The target is a bacterial type II toxin-antitoxin system toxin of the RelE/ParE family.

Target sequence: MPRLVYLAAAQRDPLAILDYIIRESGSLAVGGAFVDRLQAHCEKLASLPGTMGRARPELLPDIRSSAYGSYVIFFRYRDEALEIVNVLEGHRDIESMFGQPPPD

Starting antibody Fv, numbered sequentially along each chain: VH: EVQLVESGGGLIQPGGSLRLSCAASGLTYSNPQSSWVRQAPGKGLEWVSVIISPSDIYYADSVKGRFTISRDNSKNTLYLQMNSLRAEDTAVYYCARRDFDGESWGQGTLVTVSS VL: DIQMTQSPSSLSASVGDRVTITCQASQDSIDILNWYQQKPGKAPKLLIYDADILQTGVPSRFSGSGSGTDFTFTISSLQPEDIATYYCQQEFNDQHTFGQGTRLEIK

Modelled complex:
Amino acid sequence: MPRLVYLAAAQRDPLAILDYIIRESGSLAVGGAFVDRLQAHCEKLASLPGTMGRARPELLPDIRSSAYGSYVIFFRYRDEALEIVNVLEGHRDIESMFGQPPPD
Amino acid sequence: EVQLVESGGGLIQPGGSLRLSCAASGLTYSNPQSSWVRQAPGKGLEWVSVIISPSDIYYADSVKGRFTISRDNSKNTLYLQMNSLRAEDTAVYYCARRDFDGESWGQGTLVTVSS
Amino acid sequence: DIQMTQSPSSLSASVGDRVTITCQASQDSIDILNWYQQKPGKAPKLLIYDADILQTGVPSRFSGSGSGTDFTFTISSLQPEDIATYYCQQEFNDQHTFGQGTRLEIK
């Protein structure tokens, strides 16, 4: 099965999501459960045959996306891996966020 | 503990328009995944539309170009503008809201399209 | 359009039976597959998210499995309150399609 890899921004995104949900719900348990489900979904996405998600060449040439709740998972296939580039809340201006390439 | 209440259903002639509302109350979070699902009398569930974000709005093929989903977060209200209504649009329309800790559904509002 | 086909369309089973319902996609690109329960006169209720994640407050006798195009929903020991119609739903970016439903009755 392909490796699941989180790039630098995507390593930080679950922490920001957790912090937001704790502030909104008042509950570490609710935030932790959502982040755990999000990470489990990324693992399943990497385990599925074929190329998953929707191609987003308007953002970057090899970027794909898959929605999960109100968040959008941005990823790409590289070197026998599925690389998670970002996980962003969908109301953001996604095009301006991808105006700066993600760090390697 | 989110409660959803749909309104705006009723009897309308073919070609007419209706606007459905879905008001959320209770413990709510900003920018949930919100959707409309319909069920014709005696039939199964049919997905109508979803709004994930202002840039991620999708429609079933049967309603594209006629229906518009929108959301007013300041009022915690989801809308479905239905234009050019047809008899096959007759159904109970449910709204659904998915937050990070669950999914809530309204009770449904009946839309009847009949001459 | 992705089509979701449930089998069987209806079934009758006794209390205590193991019940299995299947859902098959018309193409091989399914991101999220969910299972819903709808009791007569009520709104649907999400039971299982993303193939196998049991929702809060849902009894452990309900389970889901599968990937790709073939998914299974199981009730390990049927209870009287499980009379309902069960739907699968796929979520793939621009389509959130329900199966046609499976009506479950207690004999």
């Amino acid at each position: 099965m392909p490796r699941l890899v989180y790039l630098a921004a995507a390593q930080r995104d679950p922490l920001a999501i957790l912090d937001y949900i704790i502030r909104e719900s008042g509950s570490l348990a609710v935030g932790g459960a959502f982040v755990d489900r999000l990470q489990a979904h990324c693992e399943k996405l990497a385990s599925l045959p074929g190329t998953m998600g929707r191609a987003r060449p308007e953002l970057l040439p090899d970027i794909r996306s898959s929605a999960y709740g109100s968040y959008v998972i941005f990823f790409r296939y590289r070197d026998e891996a599925l690389e998670i580039v970002n996980v962003l809340e969908g109301h953001r201006d996604i095009e301006s966020m991808f105006g700066q390439p993600p760090p390697d | 503990e989110v409660q959803l209440v749909e309104s705006g259903g009723g009897l309308i002639q073919p070609g007419g328009s209706l606007r459905l509302s879905c008001a959320a109350s209770g413990l709510t979070y900003s920018n949930p995944q919100s959707s409309w699902v319909r069920q014709a009398p005696g039939k199964g569930l049919e997905w109508v539309s979803v709004i994930i974000s202002p840039s991620d709005i999708y429609y079933a093929d049967s309603v594209k170009g006629r229906f518009t989903i929108s959301r007013d977060n300041s009022k915690n209200t989801l809308y479905l503008q239905m234009n050019s209504l047809r008899a096959e649009d007759t159904a109970v329309y449910y709204c659904a809201r998915r937050d990070f800790d669950g999914e809530s559904w309204g009770q449904g509002t009946l839309v009847t399209v009949s001459s | 359009d992705i089509q979701m086909t449930q089998s069987p369309s209806s079934l009758s089973a006794s209390v205590g039976d193991r019940v299995t319902i299947t859902c098959q996609a018309s193409q091989d690109s399914i991101d999220i597959l969910n299972w819903y329960q709808q009791k007569p006169g009520k709104a649907p209720k999400l039971l299982i998210y993303d193939a196998d994640i049991l929702q809060t407050g849902v009894p452990s006798r309900f389970s889901g499995s599968g990937s790709g195009t073939d998914f299974t929903f199981t009730i390990s020991s049927l209870q009287p309150e499980d009379i309902a119609t069960y739907y699968c739903q796929q979520e793939f970016n621009d389509q959130h399609t329900f199966g046609q439903g499976t009506r479950l009755e207690i004999k």

Every structure described here, and every gain, loss or lack of change in binding, is a computational estimate rather than a measurement.

The first step is light-chain D50Y in CDR-L2, where the aspartate hydrogen-bonds to target His41 and makes a backbone hydrogen bond with target Lys44. The variant is predicted to fall far short of the parent sequence, meaning the best design so far. It cannot be placed reliably on the target, but a small acid plausibly suits this basic patch better than an aromatic ring does.

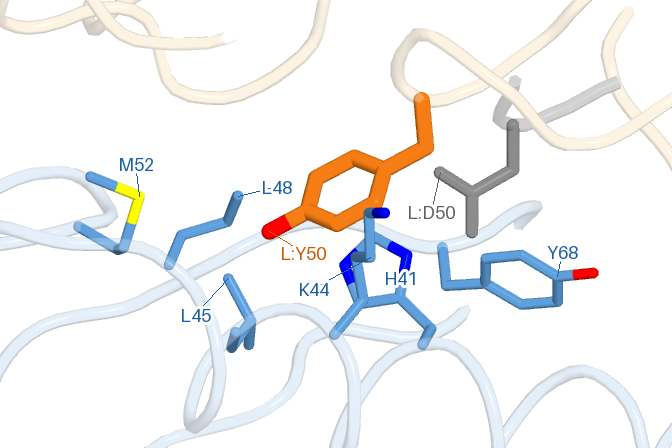
Light-chain D50Y near target His41, Lys44 and Tyr68, with the old side chain in gray, the new one in orange and target residues in blue. These views use one predicted model apiece and draw its polar contacts as dashes; the text follows the consensus of the predictions, so the two can differ.

The second step combines heavy-chain S30V and P32W in CDR-H1 with light-chain D52T. On the target, Ser30 of the heavy chain hydrogen-bonds to Tyr20, the proline grazes Ser70, and the aspartate forms a salt bridge with Lys44. This variant is expected to bind less tightly than the parent sequence. The hydrogen bond and salt bridge both disappear, as do contacts from CDR-H2 to target Gly90 and His91, so no single substitution can be blamed.

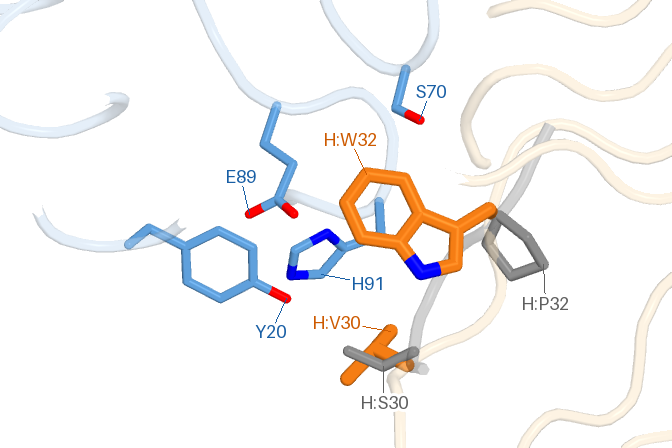
Heavy-chain S30V and P32W near target Tyr20, Ser70 and His91, with the old binder superimposed on the new pose.

Heavy-chain Y58N replaces a CDR-H2 tyrosine that only brushes target Arg54. It yields a predicted equivalent of the parent sequence and is not adopted. The asparagine has no persistent partner, and gains and losses elsewhere may cancel.

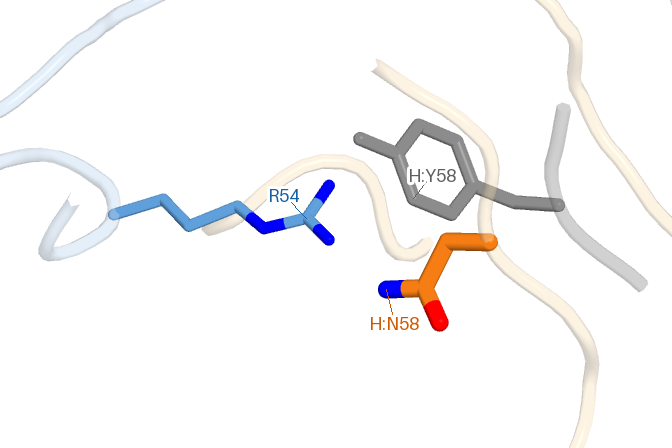
Heavy-chain Y58N beside target Arg54.

Light-chain Y49F and D50R alter a framework tyrosine lying against target Tyr68 and the aspartate that engages target His41 and Lys44. Judged against the parent sequence, the pair confers greatly diminished predicted binding. No dependable pose emerges. Repulsion between the arginine and target Lys44 is possible, although its effect is not isolated.

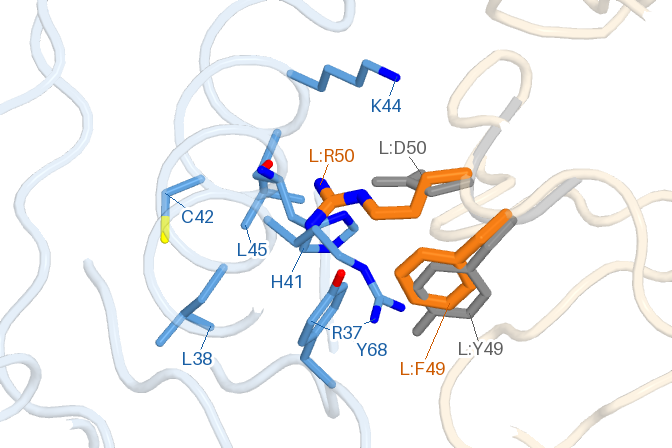
Light-chain Y49F and D50R, superimposed on the earlier pose, near target His41, Lys44 and Tyr68.

Light-chain D50W, tried alone at the same aspartate, leaves the design a much weaker binder in the model. Again no reliable placement results, and together with D50Y this suggests that the site cannot accommodate a bulky ring in place of the acid.

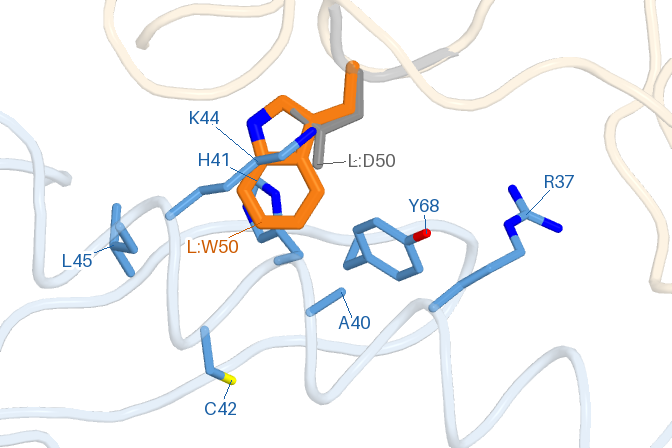
Light-chain D50W, superimposed on the earlier pose, near target Arg37, His41 and Lys44.

Heavy-chain S30N changes the serine that hydrogen-bonds to target Tyr20. On balance, predicted binding is unaffected, and the serine stays. The asparagine only skims the tyrosine, so that hydrogen bond appears dispensable.

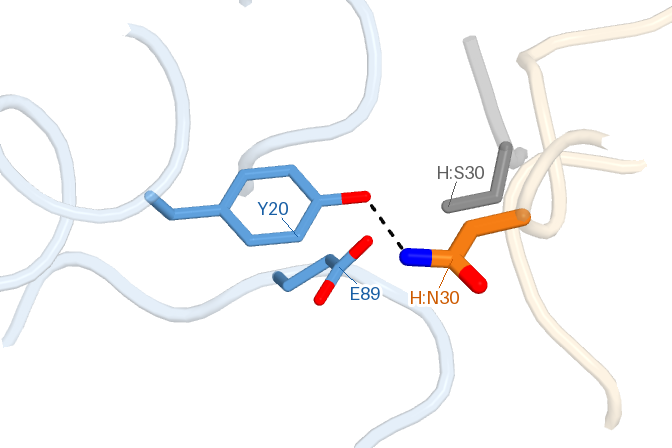
Heavy-chain S30N near target Tyr20 and Glu89.

With heavy-chain S30I at the same serine, the binder is computed to underperform the parent sequence. The isoleucine makes faint contact with target Tyr20 and His91. Since asparagine also gives up the hydrogen bond, the likelier problem is a nonpolar side chain branched close to the backbone, a feature shared by valine.

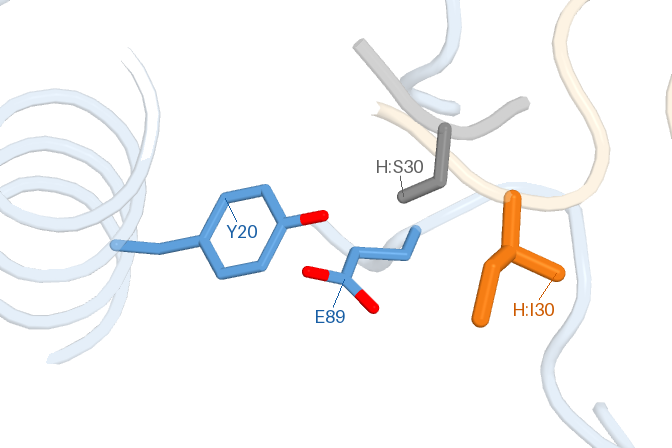
Heavy-chain S30I near target Tyr20 and Glu89.

The next step pairs heavy-chain I52V, at a CDR-H2 residue resting on target Ala67, with light-chain I30R, at a CDR-L1 residue grazing target Leu48 and Met52. The variant is expected to bind less tightly than the parent sequence. Its pose is uncertain, and either trimming a nonpolar contact or placing charge beside a hydrophobic patch could be responsible.

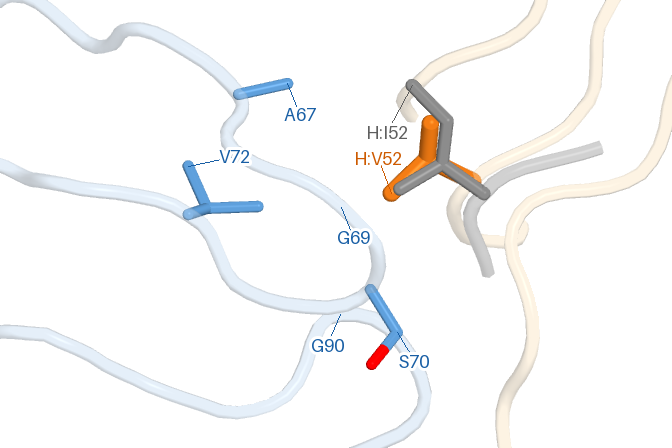
Heavy-chain I52V near target Ala67, Ser70 and Val72.

Heavy-chain S53H is tested with light-chain I30Q and F92K. The serine hydrogen-bonds to the backbone of target Gly90, the isoleucine brushes target Leu48 and Met52, and the CDR-L3 phenylalanine just reaches target Gly53. Together they yield a far looser predicted binder. Without a trustworthy pose, crowding at the serine's site and polarity beside the hydrophobic patch remain conjectures.

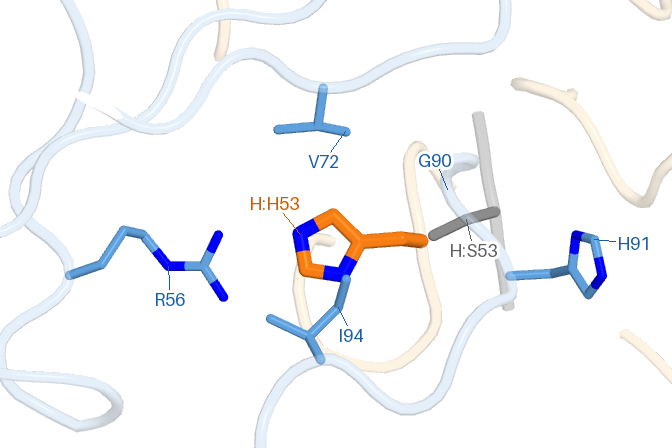
Heavy-chain S53H near target Val72, Gly90 and His91.

Heavy-chain P32S is combined with light-chain D50E and D94E. The proline grazes target Ser70, light-chain Asp50 engages target His41 and Lys44, and Asp94 in CDR-L3 has no regular partner. Relative to the parent sequence, the set confers improved predicted binding, and all three are carried forward. Light-chain Glu50 now lies against target Tyr68 and hydrogen-bonds to it, while heavy-chain Asn31 and Gln33 gain hydrogen bonds to target Tyr71 and the Gly69 backbone, respectively. Removing the proline may let CDR-H1 settle, and the longer acid may reach better, but the credit cannot be divided.

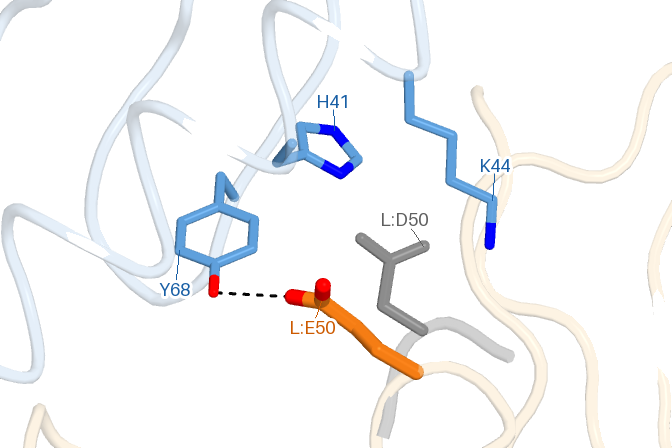
Light-chain D50E near target His41, Lys44 and Tyr68.

Heavy-chain Y29S, S55T and Y58R follow. In the new parent sequence the two tyrosines rest against target Glu24 and Arg54, respectively, and the serine lightly contacts target Arg56 and Ile94. The substitutions leave a weaker predicted binder. Although the threonine hydrogen-bonds to target Arg56, the aromatic contacts are gone and the new arginine sits near target Arg54, where repulsion probably adds to the cost.

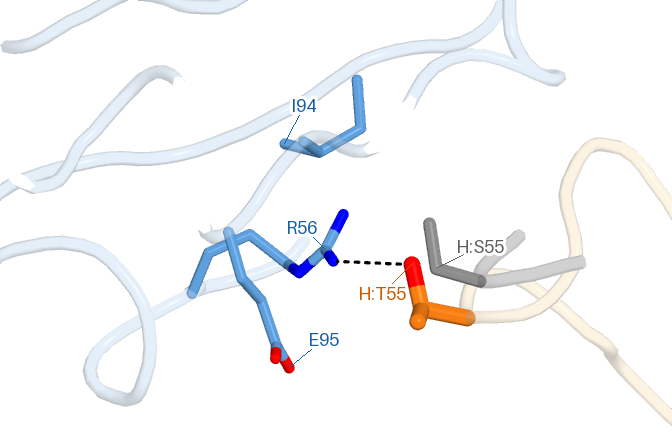
Heavy-chain S55T near target Arg56 and Ile94.

Light-chain I32L alters a CDR-L1 residue nestled against target His41 and Tyr68. The net prediction is improved binding, and the leucine joins the parent sequence. It keeps both partners, while light-chain Ile30 gains contact with target Leu45 and light-chain Asp31 forms a salt bridge with target Lys44. Moving the branch point seems to seat the surrounding loop better.

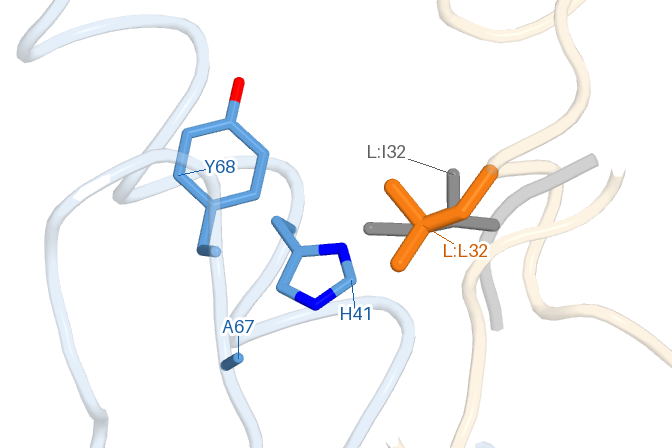
Light-chain I32L near target His41, Ala67 and Tyr68.

Heavy-chain S30F and light-chain F92L replace the serine bonded to target Tyr20 and a phenylalanine now lying on target Leu45 and Met52. In the model the binder performs like the parent sequence, which is retained. The new phenylalanine leans on target His91 and makes a backbone hydrogen bond with it, whereas the leucine only skims target Met52, so a gain may offset a loss.

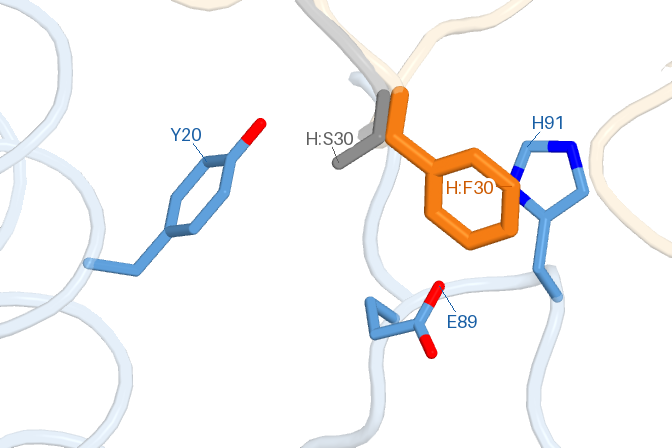
Heavy-chain S30F near target Tyr20, Glu89 and His91.

Heavy-chain Y29S and Y58D, at the tyrosines contacting target Glu24 and Arg54, accompany light-chain E50D, at a glutamate that now pairs with target Arg37 as well as Tyr68. This variant is expected to bind less tightly than the parent sequence. The shorter acid keeps its hold on target Tyr68 but loses the salt bridge, and neither heavy-chain replacement preserves its predecessor's contact. Any of these losses could contribute.

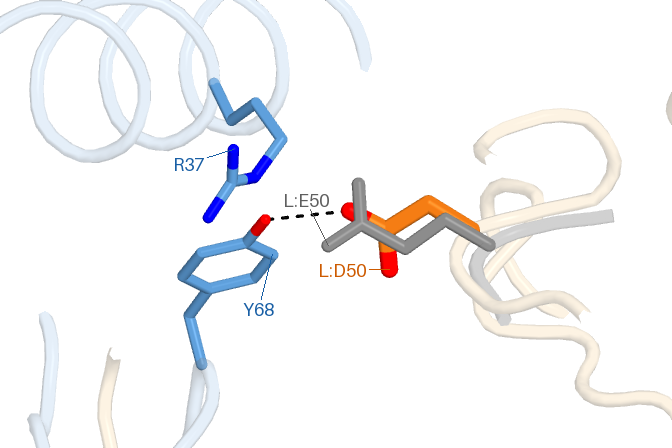
Light-chain E50D near target Arg37 and Tyr68.

Heavy-chain D101L in CDR-H3 and light-chain S29T in CDR-L1 change residues with no lasting target contact. They yield a tighter predicted binder, and both are kept. The leucine just reaches target Val30 and the threonine remains without a partner, so the contacts explain little. Removing a charge near a nonpolar surface may help.

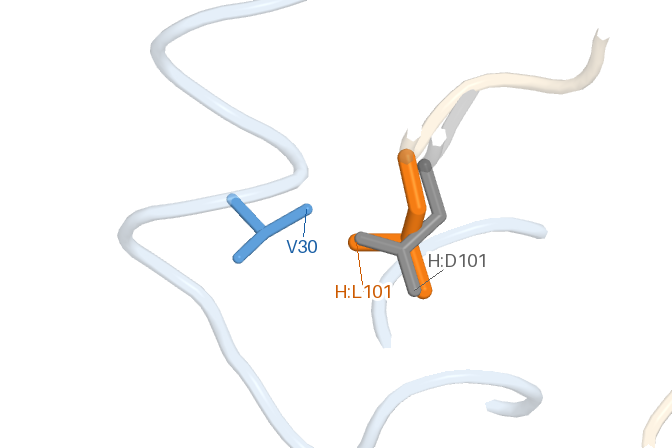
Heavy-chain D101L beside target Val30.

Heavy-chain Q33R replaces the glutamine that hydrogen-bonds to the backbone of target Gly69. Against the parent sequence it confers essentially no predicted change and is set aside. The arginine rests on target Ser70 instead, apparently an even exchange.

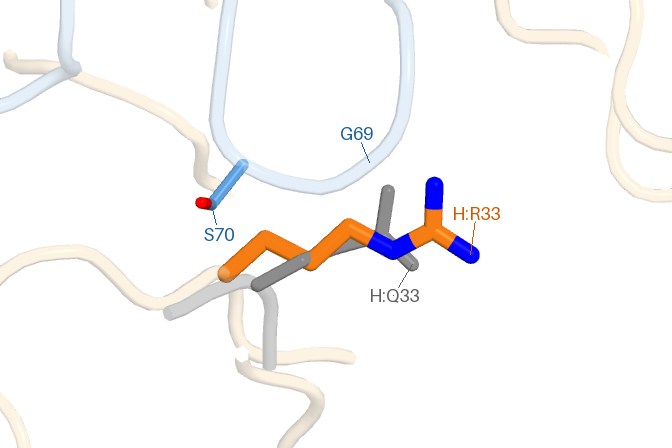
Heavy-chain Q33R near target Gly69 and Ser70.

Heavy-chain N31D, S32T and Y58F alter an asparagine held among target Tyr20, Ser70, Tyr71 and Glu89, a serine grazing target Ser70, and the tyrosine on target Arg54. Overall, computed binding is about unchanged, and the parent sequence stands. All three keep their contacts. The aspartate brings like charge near target Glu89, perhaps offset by rearranged polar contacts around target Arg54 and Arg56.

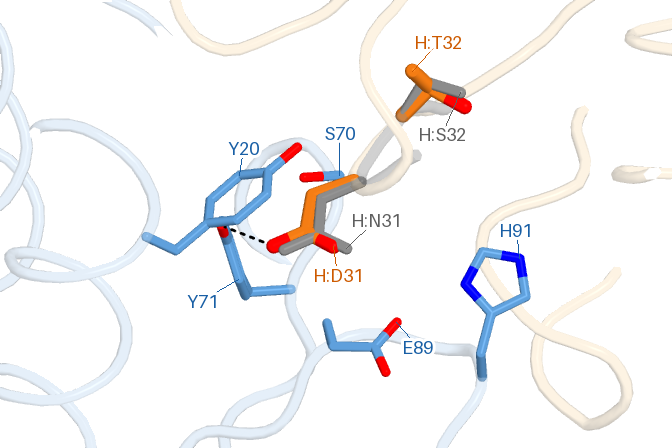
Heavy-chain N31D and S32T near target Tyr20, Ser70, Tyr71 and Glu89.

The best design carries heavy-chain P32S and D101L with light-chain S29T, I32L, D50E and D94E. It is predicted to bind far better than the starting design, with a confidently modelled interface.

Final sequence: VH: EVQLVESGGGLIQPGGSLRLSCAASGLTYSNSQSSWVRQAPGKGLEWVSVIISPSDIYYADSVKGRFTISRDNSKNTLYLQMNSLRAEDTAVYYCARRDFLGESWGQGTLVTVSS VL: DIQMTQSPSSLSASVGDRVTITCQASQDTIDLLNWYQQKPGKAPKLLIYEADILQTGVPSRFSGSGSGTDFTFTISSLQPEDIATYYCQQEFNEQHTFGQGTRLEIK

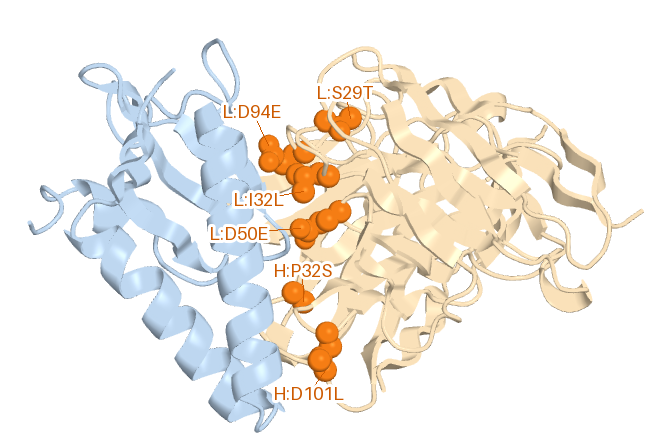
The final complex, with the target in pale blue, the binder in pale orange and side chains that differ from the start as orange spheres.

The predictions favor acids facing the target's basic residues: light-chain Glu50 at Arg37, light-chain Asp31 at Lys44, light-chain Glu94 at Arg54 and heavy-chain Asp56 at Arg56. Nonpolar side chains carry much of the rest. Light-chain position 32 prefers leucine to isoleucine against target His41 and Tyr68, and light-chain Ile30 and Phe92 cover target Leu45, Leu48 and Met52. Heavy-chain Phe100, never varied, lies on target Ile21, Val30 and Phe34. In CDR-H1, compact polar residues at positions 30 to 32 suit the surface around target Tyr20, Ser70 and Tyr71.

The predictions most clearly disfavor large aromatics at light-chain position 50 and, less severely, isoleucine at heavy-chain position 30. On the weaker evidence of combined substitutions, they also argue against shrinking heavy-chain Tyr29, enlarging heavy-chain Ser53, or adding positive charge at heavy-chain position 58 or light-chain positions 30, 50 and 92.